# Side chains at a minibinder's interface with a cyclin-D1-binding protein 1 homolog

The target, a cyclin-D1-binding protein 1 homolog from Euacanthomorphacea (possibly one domain of it): MSADNRGGNVSVPFRNLLNSIQCVRDRVRDGESNESDGAFNLSNFWDTLNQAVKAVSQEATKLSLAFSKPPLPSQQDGEKLAESLLKSVLTLSTVYYWLPKSQGVSLRRQVRDATVEVLEGVTQLVEVILSSPLQSLSQEQLTSTGGVWSACDHFAQL

The starting design, an 81-residue minibinder with three helices: SRAEKLRKALEKFAKKLKDILDDSDPDEIEILLKILEEKLEVLEEELKEDGEDKEEKRKIRIEIEVLKKMIKILKRALRKQ

Modelled complex:
Amino acid sequence: MSADNRGGNVSVPFRNLLNSIQCVRDRVRDGESNESDGAFNLSNFWDTLNQAVKAVSQEATKLSLAFSKPPLPSQQDGEKLAESLLKSVLTLSTVYYWLPKSQGVSLRRQVRDATVEVLEGVTQLVEVILSSPLQSLSQEQLTSTGGVWSACDHFAQL
Amino acid sequence: SRAEKLRKALEKFAKKLKDILDDSDPDEIEILLKILEEKLEVLEEELKEDGEDKEEKRKIRIEIEVLKKMIKILKRALRKQ
Repeated sequence: MSADNRGGNVSVPFRNLLNSIQCVRDRVRDGESNESDGAFNLSNFWDTLNQAVKAVSQEATKLSLAFSKPPLPSQQDGEKLAESLLKSVLTLSTVYYWLPKSQGVSLRRQVRDATVEVLEGVTQLVEVILSSPLQSLSQEQLTSTGGVWSACDHFAQL
Repeated sequence: SRAEKLRKALEKFAKKLKDILDDSDPDEIEILLKILEEKLEVLEEELKEDGEDKEEKRKIRIEIEVLKKMIKILKRALRKQ
């Protein structure tokens, strides 16, 4: 009873977060894209993509820090952080869908694969947080967060 | 050593947080700042406890040092508004 007096219960919101991220990952893997070429600007796409990837990295880092050591965030704060991470994931997925097939199979494949790598890293991080909510910064959490950073850095090679 | 590995990992987090500052939502910075200040309070109390071994106290001091750096970084981000 008293074990949860300082923190909230975030198990349900974070399971919902995990399911949503996995769903987004699967849709990105399917390779669906916007068929319209109207008003597409490749330079603007790259700027928007880089901002979306940076936002995912930022939200993953904030979430990892917030859950690194007791006391855990309140339920309200934990839900806010989870929603912000999900928003960043959805934005990244939407930007990927904005890249039309007319830009070429090789470019679309590279962006898709890099996006999936980021989403897999975020999935791993959320899984680690769910499995170890009361531990100090664990090696697993540090490794998972670094995986997100590495995946986001790979976009620079595109 | 374990304490050295912890320091290097925490410094990577602080560096990443510093690189993030200009684009962060102020409401989320305030939430994170509150959370980190609560963790700092707990760590400072743990450092005062008798009976902790020498290696554990070293790890706590490292955590406090880097956490204070992160809090300073977040406070700067809020002032840039």

The binder's helix 1 lies along a largely nonpolar target surface that includes T61, L65, L137, L142 and W149. Helix 2 runs from the target's K62, D77 and K80 to the loop bearing K69, P71 and P73, while helix 3 reaches L65.

Plausible as they may seem, all structures and binding effects here are computed, not measured. Each variant makes one replacement in the template, the best design so far, and is compared with it.

## The W149 patch and the face of helix 2

Q: Does the K12W variant lose predicted affinity for the target?

A: Yes, a great deal. In helix 1, both lysine and tryptophan rest against the target's W149, so the contacts do not explain the loss. Perhaps a slim, flexible chain fits beside that ring better than a second rigid ring does. K12 stays.

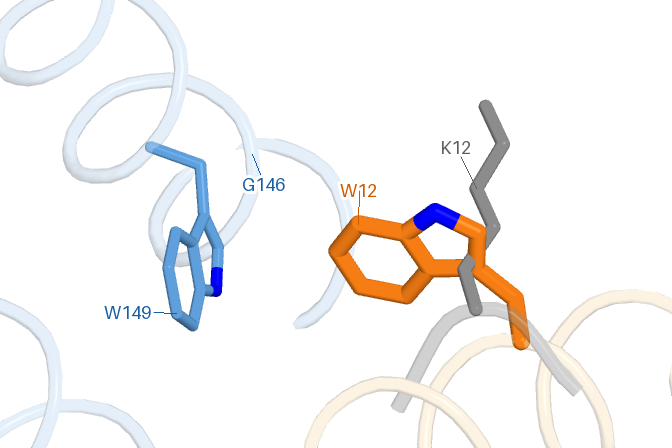
K12W beside the target's G146 and W149, with the old side chain gray, the new one orange and target residues blue. The close-ups each come from a single predicted structure, whose polar contacts are dashed; the text counts only contacts that most of the models share.

Q: Could E38S boost binding to the target?

A: No, predicted binding stays about level. The helix 2 glutamate only grazes the target's P71. Serine sits more closely against it, and the binder's E63 gains a hydrogen bond to the target's S136, but these bring no clear benefit. The template is unchanged.

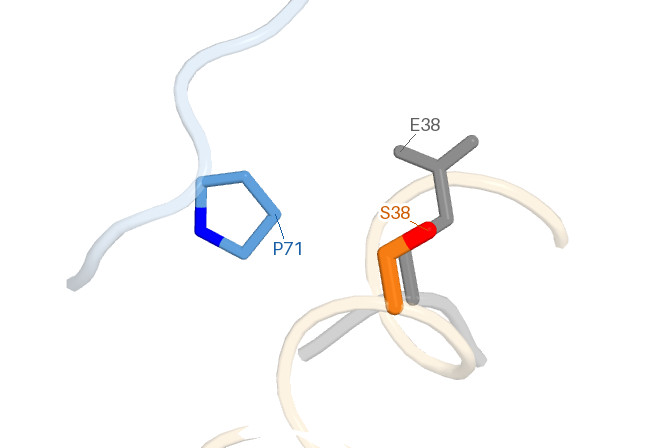
E38S and the target's P71.

Q: Is the binder expected to be worse after I31M?

A: No, it is predicted to bind better. From helix 2, isoleucine touches the target's D77 and K80. Methionine keeps both and also reaches L81, probably because its longer, unbranched chain can extend to that nonpolar surface. Meanwhile the binder's E28 settles against the target's K62 and loses its hydrogen bond to S84. This variant becomes the template.

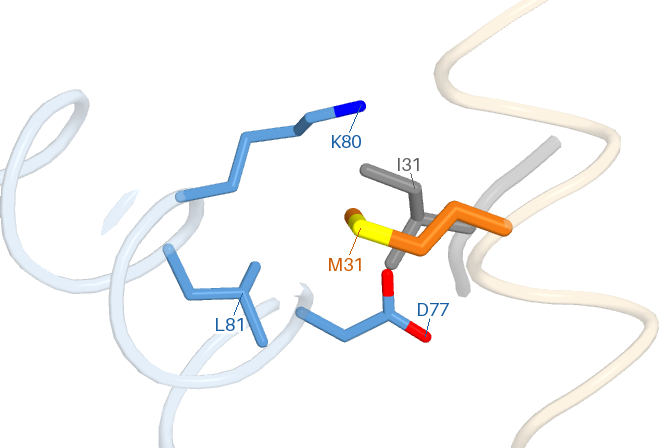
I31M with the target's D77, K80 and L81.

Q: Suppose K39A were introduced. What would happen to binding?

A: It is predicted to weaken sharply. This helix 2 lysine lies against the target's A66 and hydrogen-bonds to the backbone of A66, K69 and P71. Alanine merely brushes the loop, and the binder's E28 and V42 lose nonpolar contacts with the target's K62 and P71. The lysine's amine likely anchors the loop through its carbonyl oxygens, which a methyl group cannot do. K39 is kept.

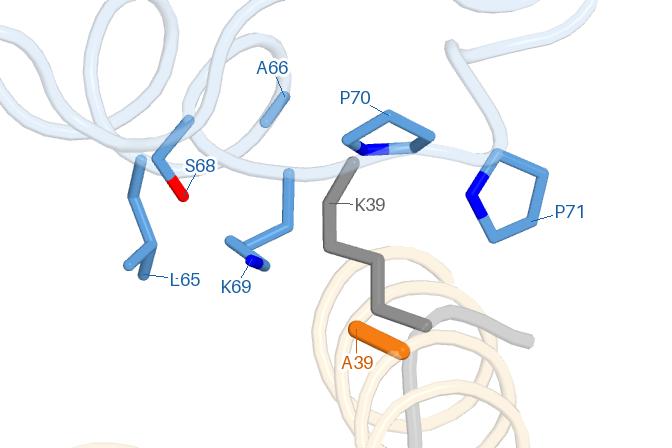
K39A near the target's A66, K69, P70 and P71.

## The rim of the site

Q: Is L10Y expected to increase affinity?

A: No, little change is expected. Leucine and tyrosine both meet the target's L137 from helix 1. There seems to be room for a ring, but the extra bulk finds no new partner. The template keeps L10.

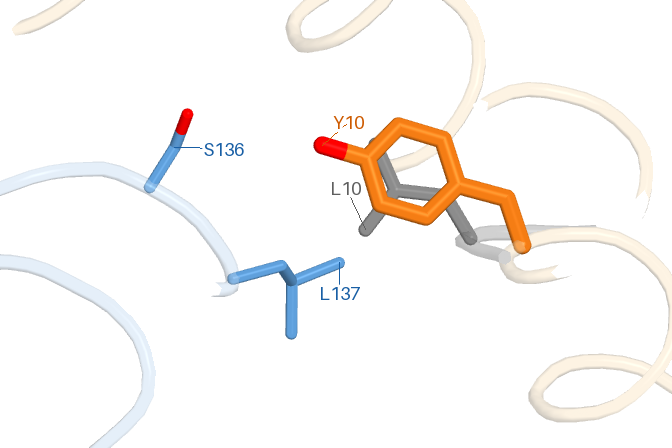
L10Y beside the target's S136 and L137.

Q: True or false: S24N changes predicted binding very little.

A: False; it deteriorates. Serine, in the loop after helix 1, hardly reaches the target's K62. Asparagine hydrogen-bonds to that lysine, but the binder's E28 no longer lies snugly against it. The new bond may come at the cost of a better arrangement around K62. S24 stays.

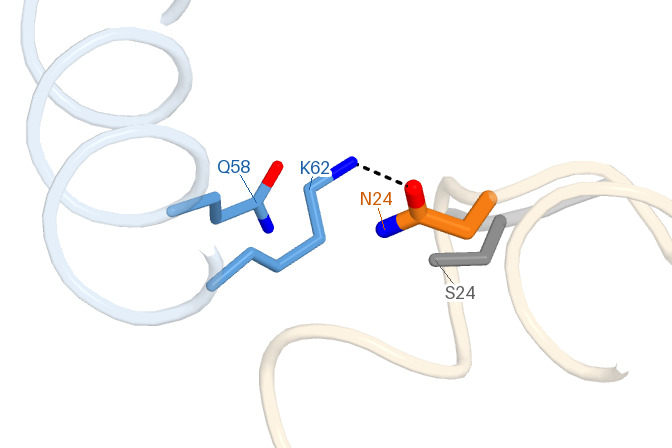
S24N with the target's Q58 and K62.

Q: Does the K34T variant lose affinity?

A: No, predicted affinity is about preserved. The helix 2 lysine forms a salt bridge with the target's D77, whereas threonine makes no lasting contact. Ion pairs open to water often contribute little, which may be the case here. The template is unchanged.

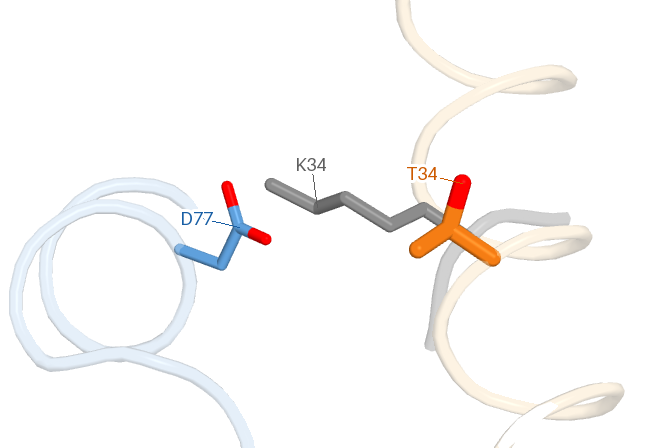
K34T and the target's D77.

Q: Could E46D strengthen binding?

A: No, computed binding stays about level. Glutamate, late in helix 2, only skims the target's K69, and the shorter aspartate falls out of reach. So marginal a contact apparently costs little to lose. E46 remains.

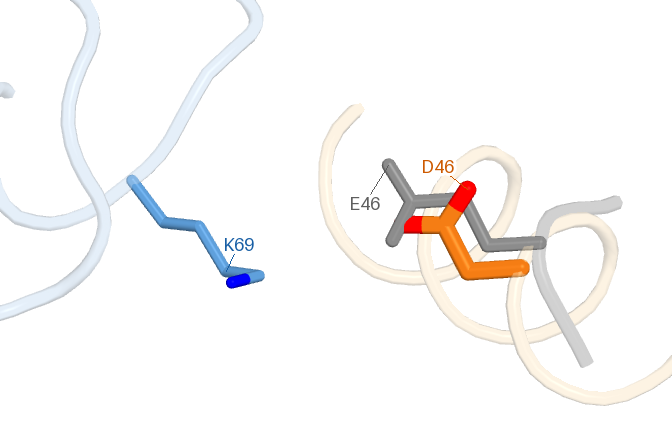
E46D and the target's K69.

## Around W149, K69 and L81

Q: Is the binder expected to be worse after K16Y?

A: Yes, it is predicted to bind far worse. The helix 1 lysine leans on the target's W149, and tyrosine touches both W149 and T61. The added contact does not explain a decline. Lysine's flexibility may matter, as may its positive charge near the tryptophan ring and the target's D153. K16 stays.

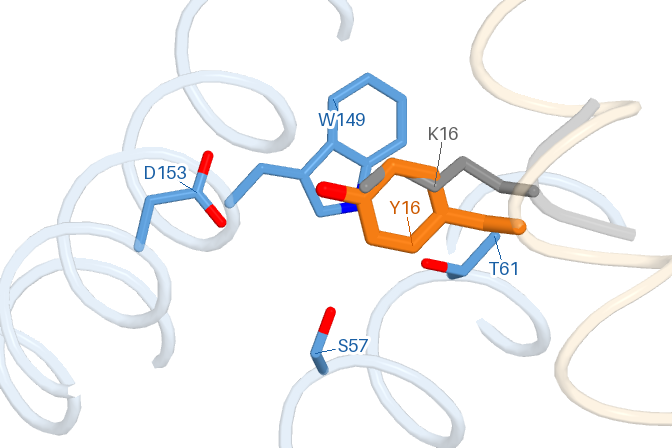
K16Y among the target's S57, T61, W149 and D153.

Q: Suppose E46L were introduced. How would binding respond?

A: The prediction is for hardly any change. Like glutamate, leucine at this helix 2 position only grazes the target's K69. It removes a charge but apparently finds little surface to bury, and it is not adopted.

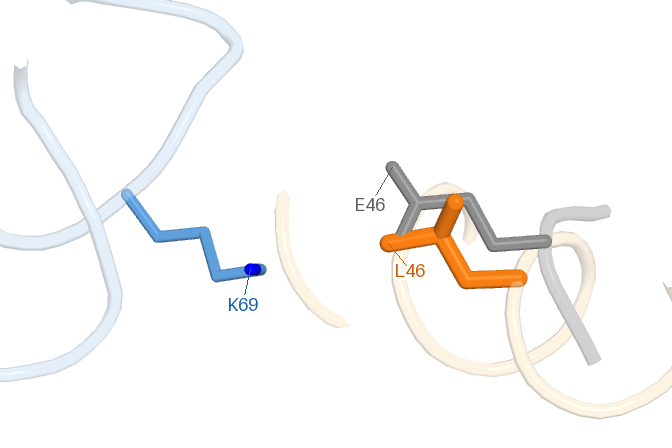
E46L and the target's K69.

Q: Is M31Q expected to increase affinity?

A: No, a large decrease is expected. In helix 2, glutamine trades methionine's close fit against the target's D77, K80 and L81 for a hydrogen bond to the D77 backbone. Elsewhere, the binder's K16 gains a salt bridge to D153 and its L32 meets L65, while its K12, E28 and L36 lose nonpolar contacts with W149, K62 and L65, respectively.

The two side chains are similar in length, so this spot seems to need nonpolar character as well as reach. M31 is kept.

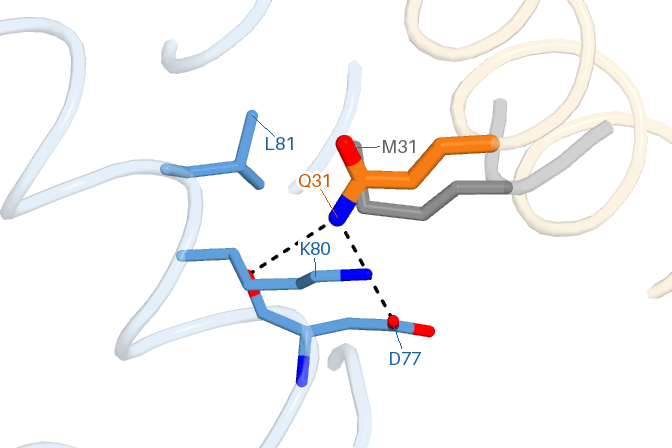
M31Q with the target's D77, K80 and L81.

Q: True or false: F13Q changes predicted binding very little.

A: True. From helix 1, phenylalanine covers the target's T61, S64, L65, T145 and W149. Glutamine stays against L65 and W149 and hydrogen-bonds to S64, which may offset the surface given up. Even this central position tolerates a polar side chain, though the template retains F13.

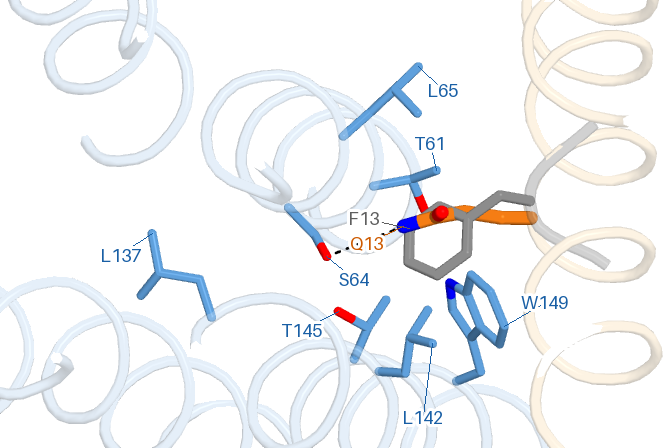
F13Q amid the target's T61, S64, L65, T145 and W149.

Q: Does the K16S variant lose predicted affinity?

A: Yes, the modelled loss is large. Serine is too short to cover the target's W149 from helix 1 as lysine does, and only brushes it and T61. Since bulky tyrosine also fares badly, the position probably depends on lysine's combination of length, flexibility and charge. K16 stays.

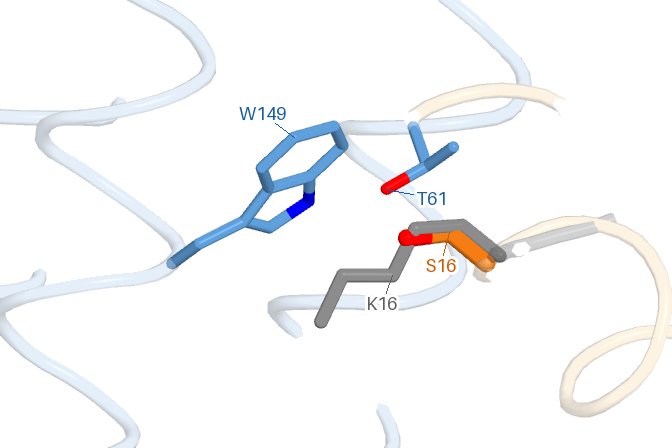
K16S near the target's T61 and W149.

## K62, L65 and the target's loops

Q: Could E28Y boost binding?

A: No, predicted binding drops steeply. This helix 2 glutamate lies against the target's K62 and forms a salt bridge with it, despite the like charge of E59 nearby. Tyrosine instead touches Q58 and hydrogen-bonds to its backbone, and the whole binder shifts.

The binder's K16, I20 and D22 gain contacts with the target's D153, W149 and K54, but its A9, K12 and F13 come away from L142, W149 and S64. The K62 pairing may help hold the binder in register, although tyrosine's bulk could also force the move. E28 is kept.

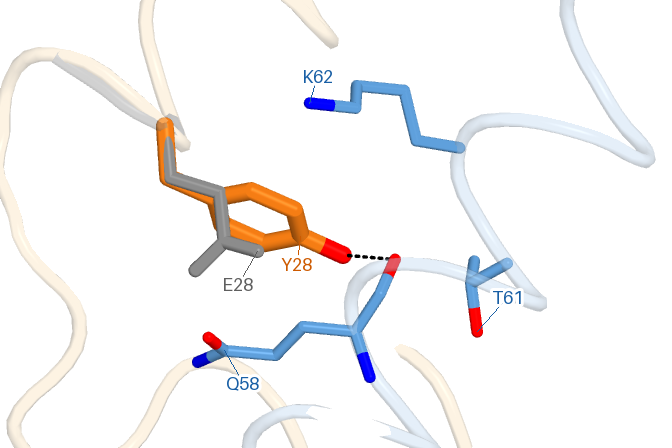
E28Y with the target's Q58, T61 and K62, the old binder superimposed on the new pose.

Q: Is the binder expected to be worse after L17Y?

A: Yes, it is predicted to be much worse. Leucine in helix 1 touches the target's L65, while tyrosine holds no stable contact with the target. The backbone hydrogen bond gained between the binder's D19 and the target's Q58 does not compensate. The larger, polar-tipped ring may not fit the space that leucine fills. L17 stays.

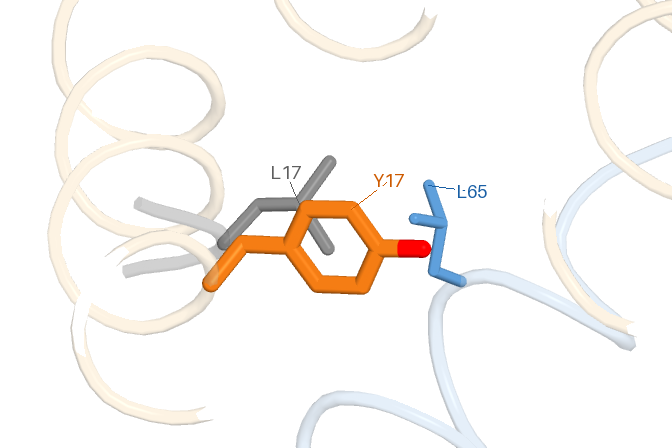
L17Y and the target's L65.

Q: Suppose A9E were introduced. What would happen to binding?

A: It is predicted to change little. Alanine and glutamate both touch the target's L142 from helix 1. Glutamate's methylene groups can presumably supply that contact while its charge stays in water. The template keeps A9.

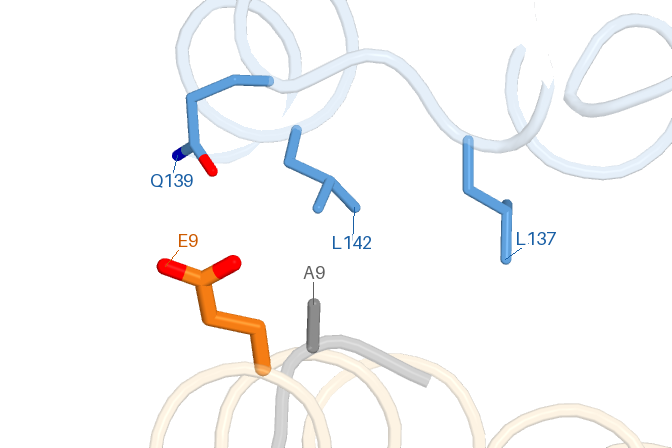
A9E beside the target's L137, Q139 and L142.

Q: Is E46R expected to increase affinity?

A: No, it is expected to stay about the same. Where glutamate skims the target's K69, arginine brings a like charge close to it without evident penalty. Acidic, nonpolar and basic side chains all fare alike, suggesting that this helix 2 position mostly faces solvent. E46 remains.

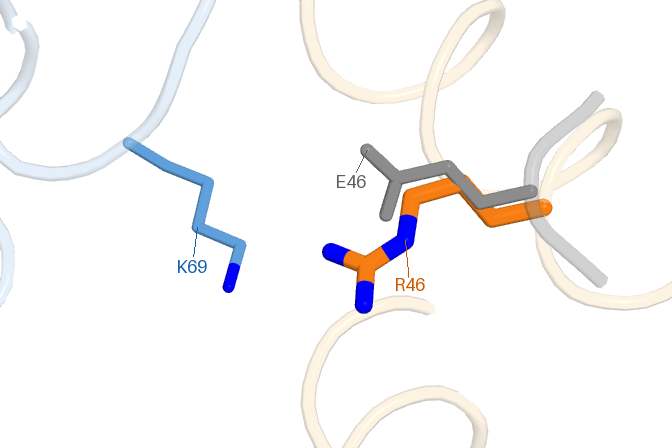
E46R and the target's K69.

Q: True or false: L10P changes predicted binding very little.

A: False; it weakens. Proline loses leucine's contact with the target's L137, which the tolerated tyrosine preserves. It also lacks the backbone NH needed for helical hydrogen bonding and may distort helix 1. Either effect could be responsible, and L10 stays.

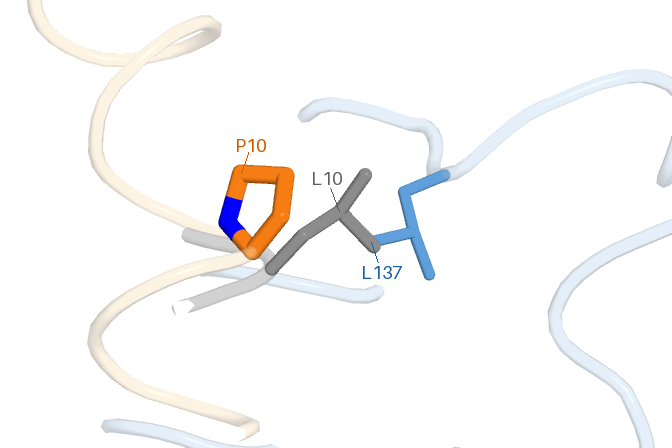
L10P and the target's L137.

Q: Does the L67F variant lose affinity?

A: No, it gains predicted affinity. Leucine in helix 3 has no consistent contact with the target, whereas phenylalanine reaches the target's K69. A flat ring suits a lysine's hydrocarbon chain, and this likely outweighs the contact lost between the binder's I35 and the target's P73. This variant becomes the template.

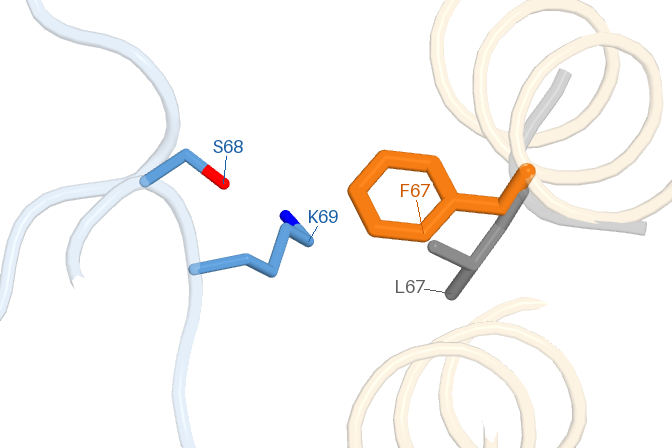
L67F with the target's S68 and K69.

## What this target wants from a binder

The best design overall carries I31M+L67F. It has a confidently modelled interface and is predicted to bind far better than the starting design.

Its sequence: SRAEKLRKALEKFAKKLKDILDDSDPDEIEMLLKILEEKLEVLEEELKEDGEDKEEKRKIRIEIEVFKKMIKILKRALRKQ

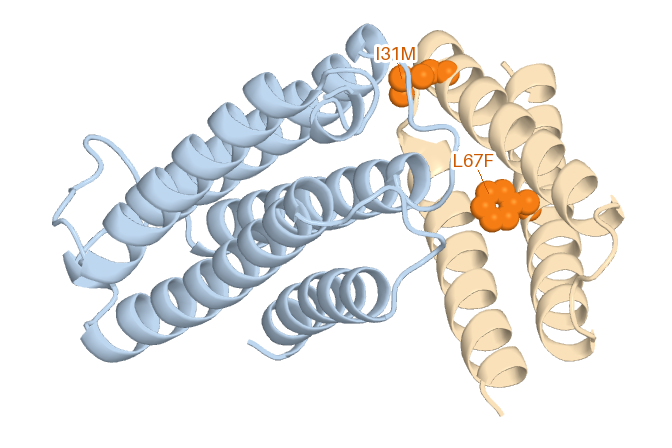
The whole final complex, with the target pale blue, the binder pale orange and the side chains that differ from the start as orange spheres.

The predictions favor a binder that keeps K39 for hydrogen bonds to the target's loop backbone, E28 to pair with the target's K62, and the flexible K12 and K16 beside the target's W149. They also favor well-fitted nonpolar side chains: leucine at binder position 17 by the target's L65, methionine at 31 reaching L81, and phenylalanine at 67 against K69.

Binder position 13 accepts phenylalanine or glutamine, and position 10 accepts leucine or tyrosine. Positions 9, 34, 38 and 46 tolerate the replacements tried without clear gain.

The predictions argue against the aromatic replacements tried at binder positions 12, 16, 17 and 28, short side chains at 16 and 39, proline at 10, asparagine at 24 and glutamine at 31. In these models, a new hydrogen bond is a poor trade when it displaces a close nonpolar fit.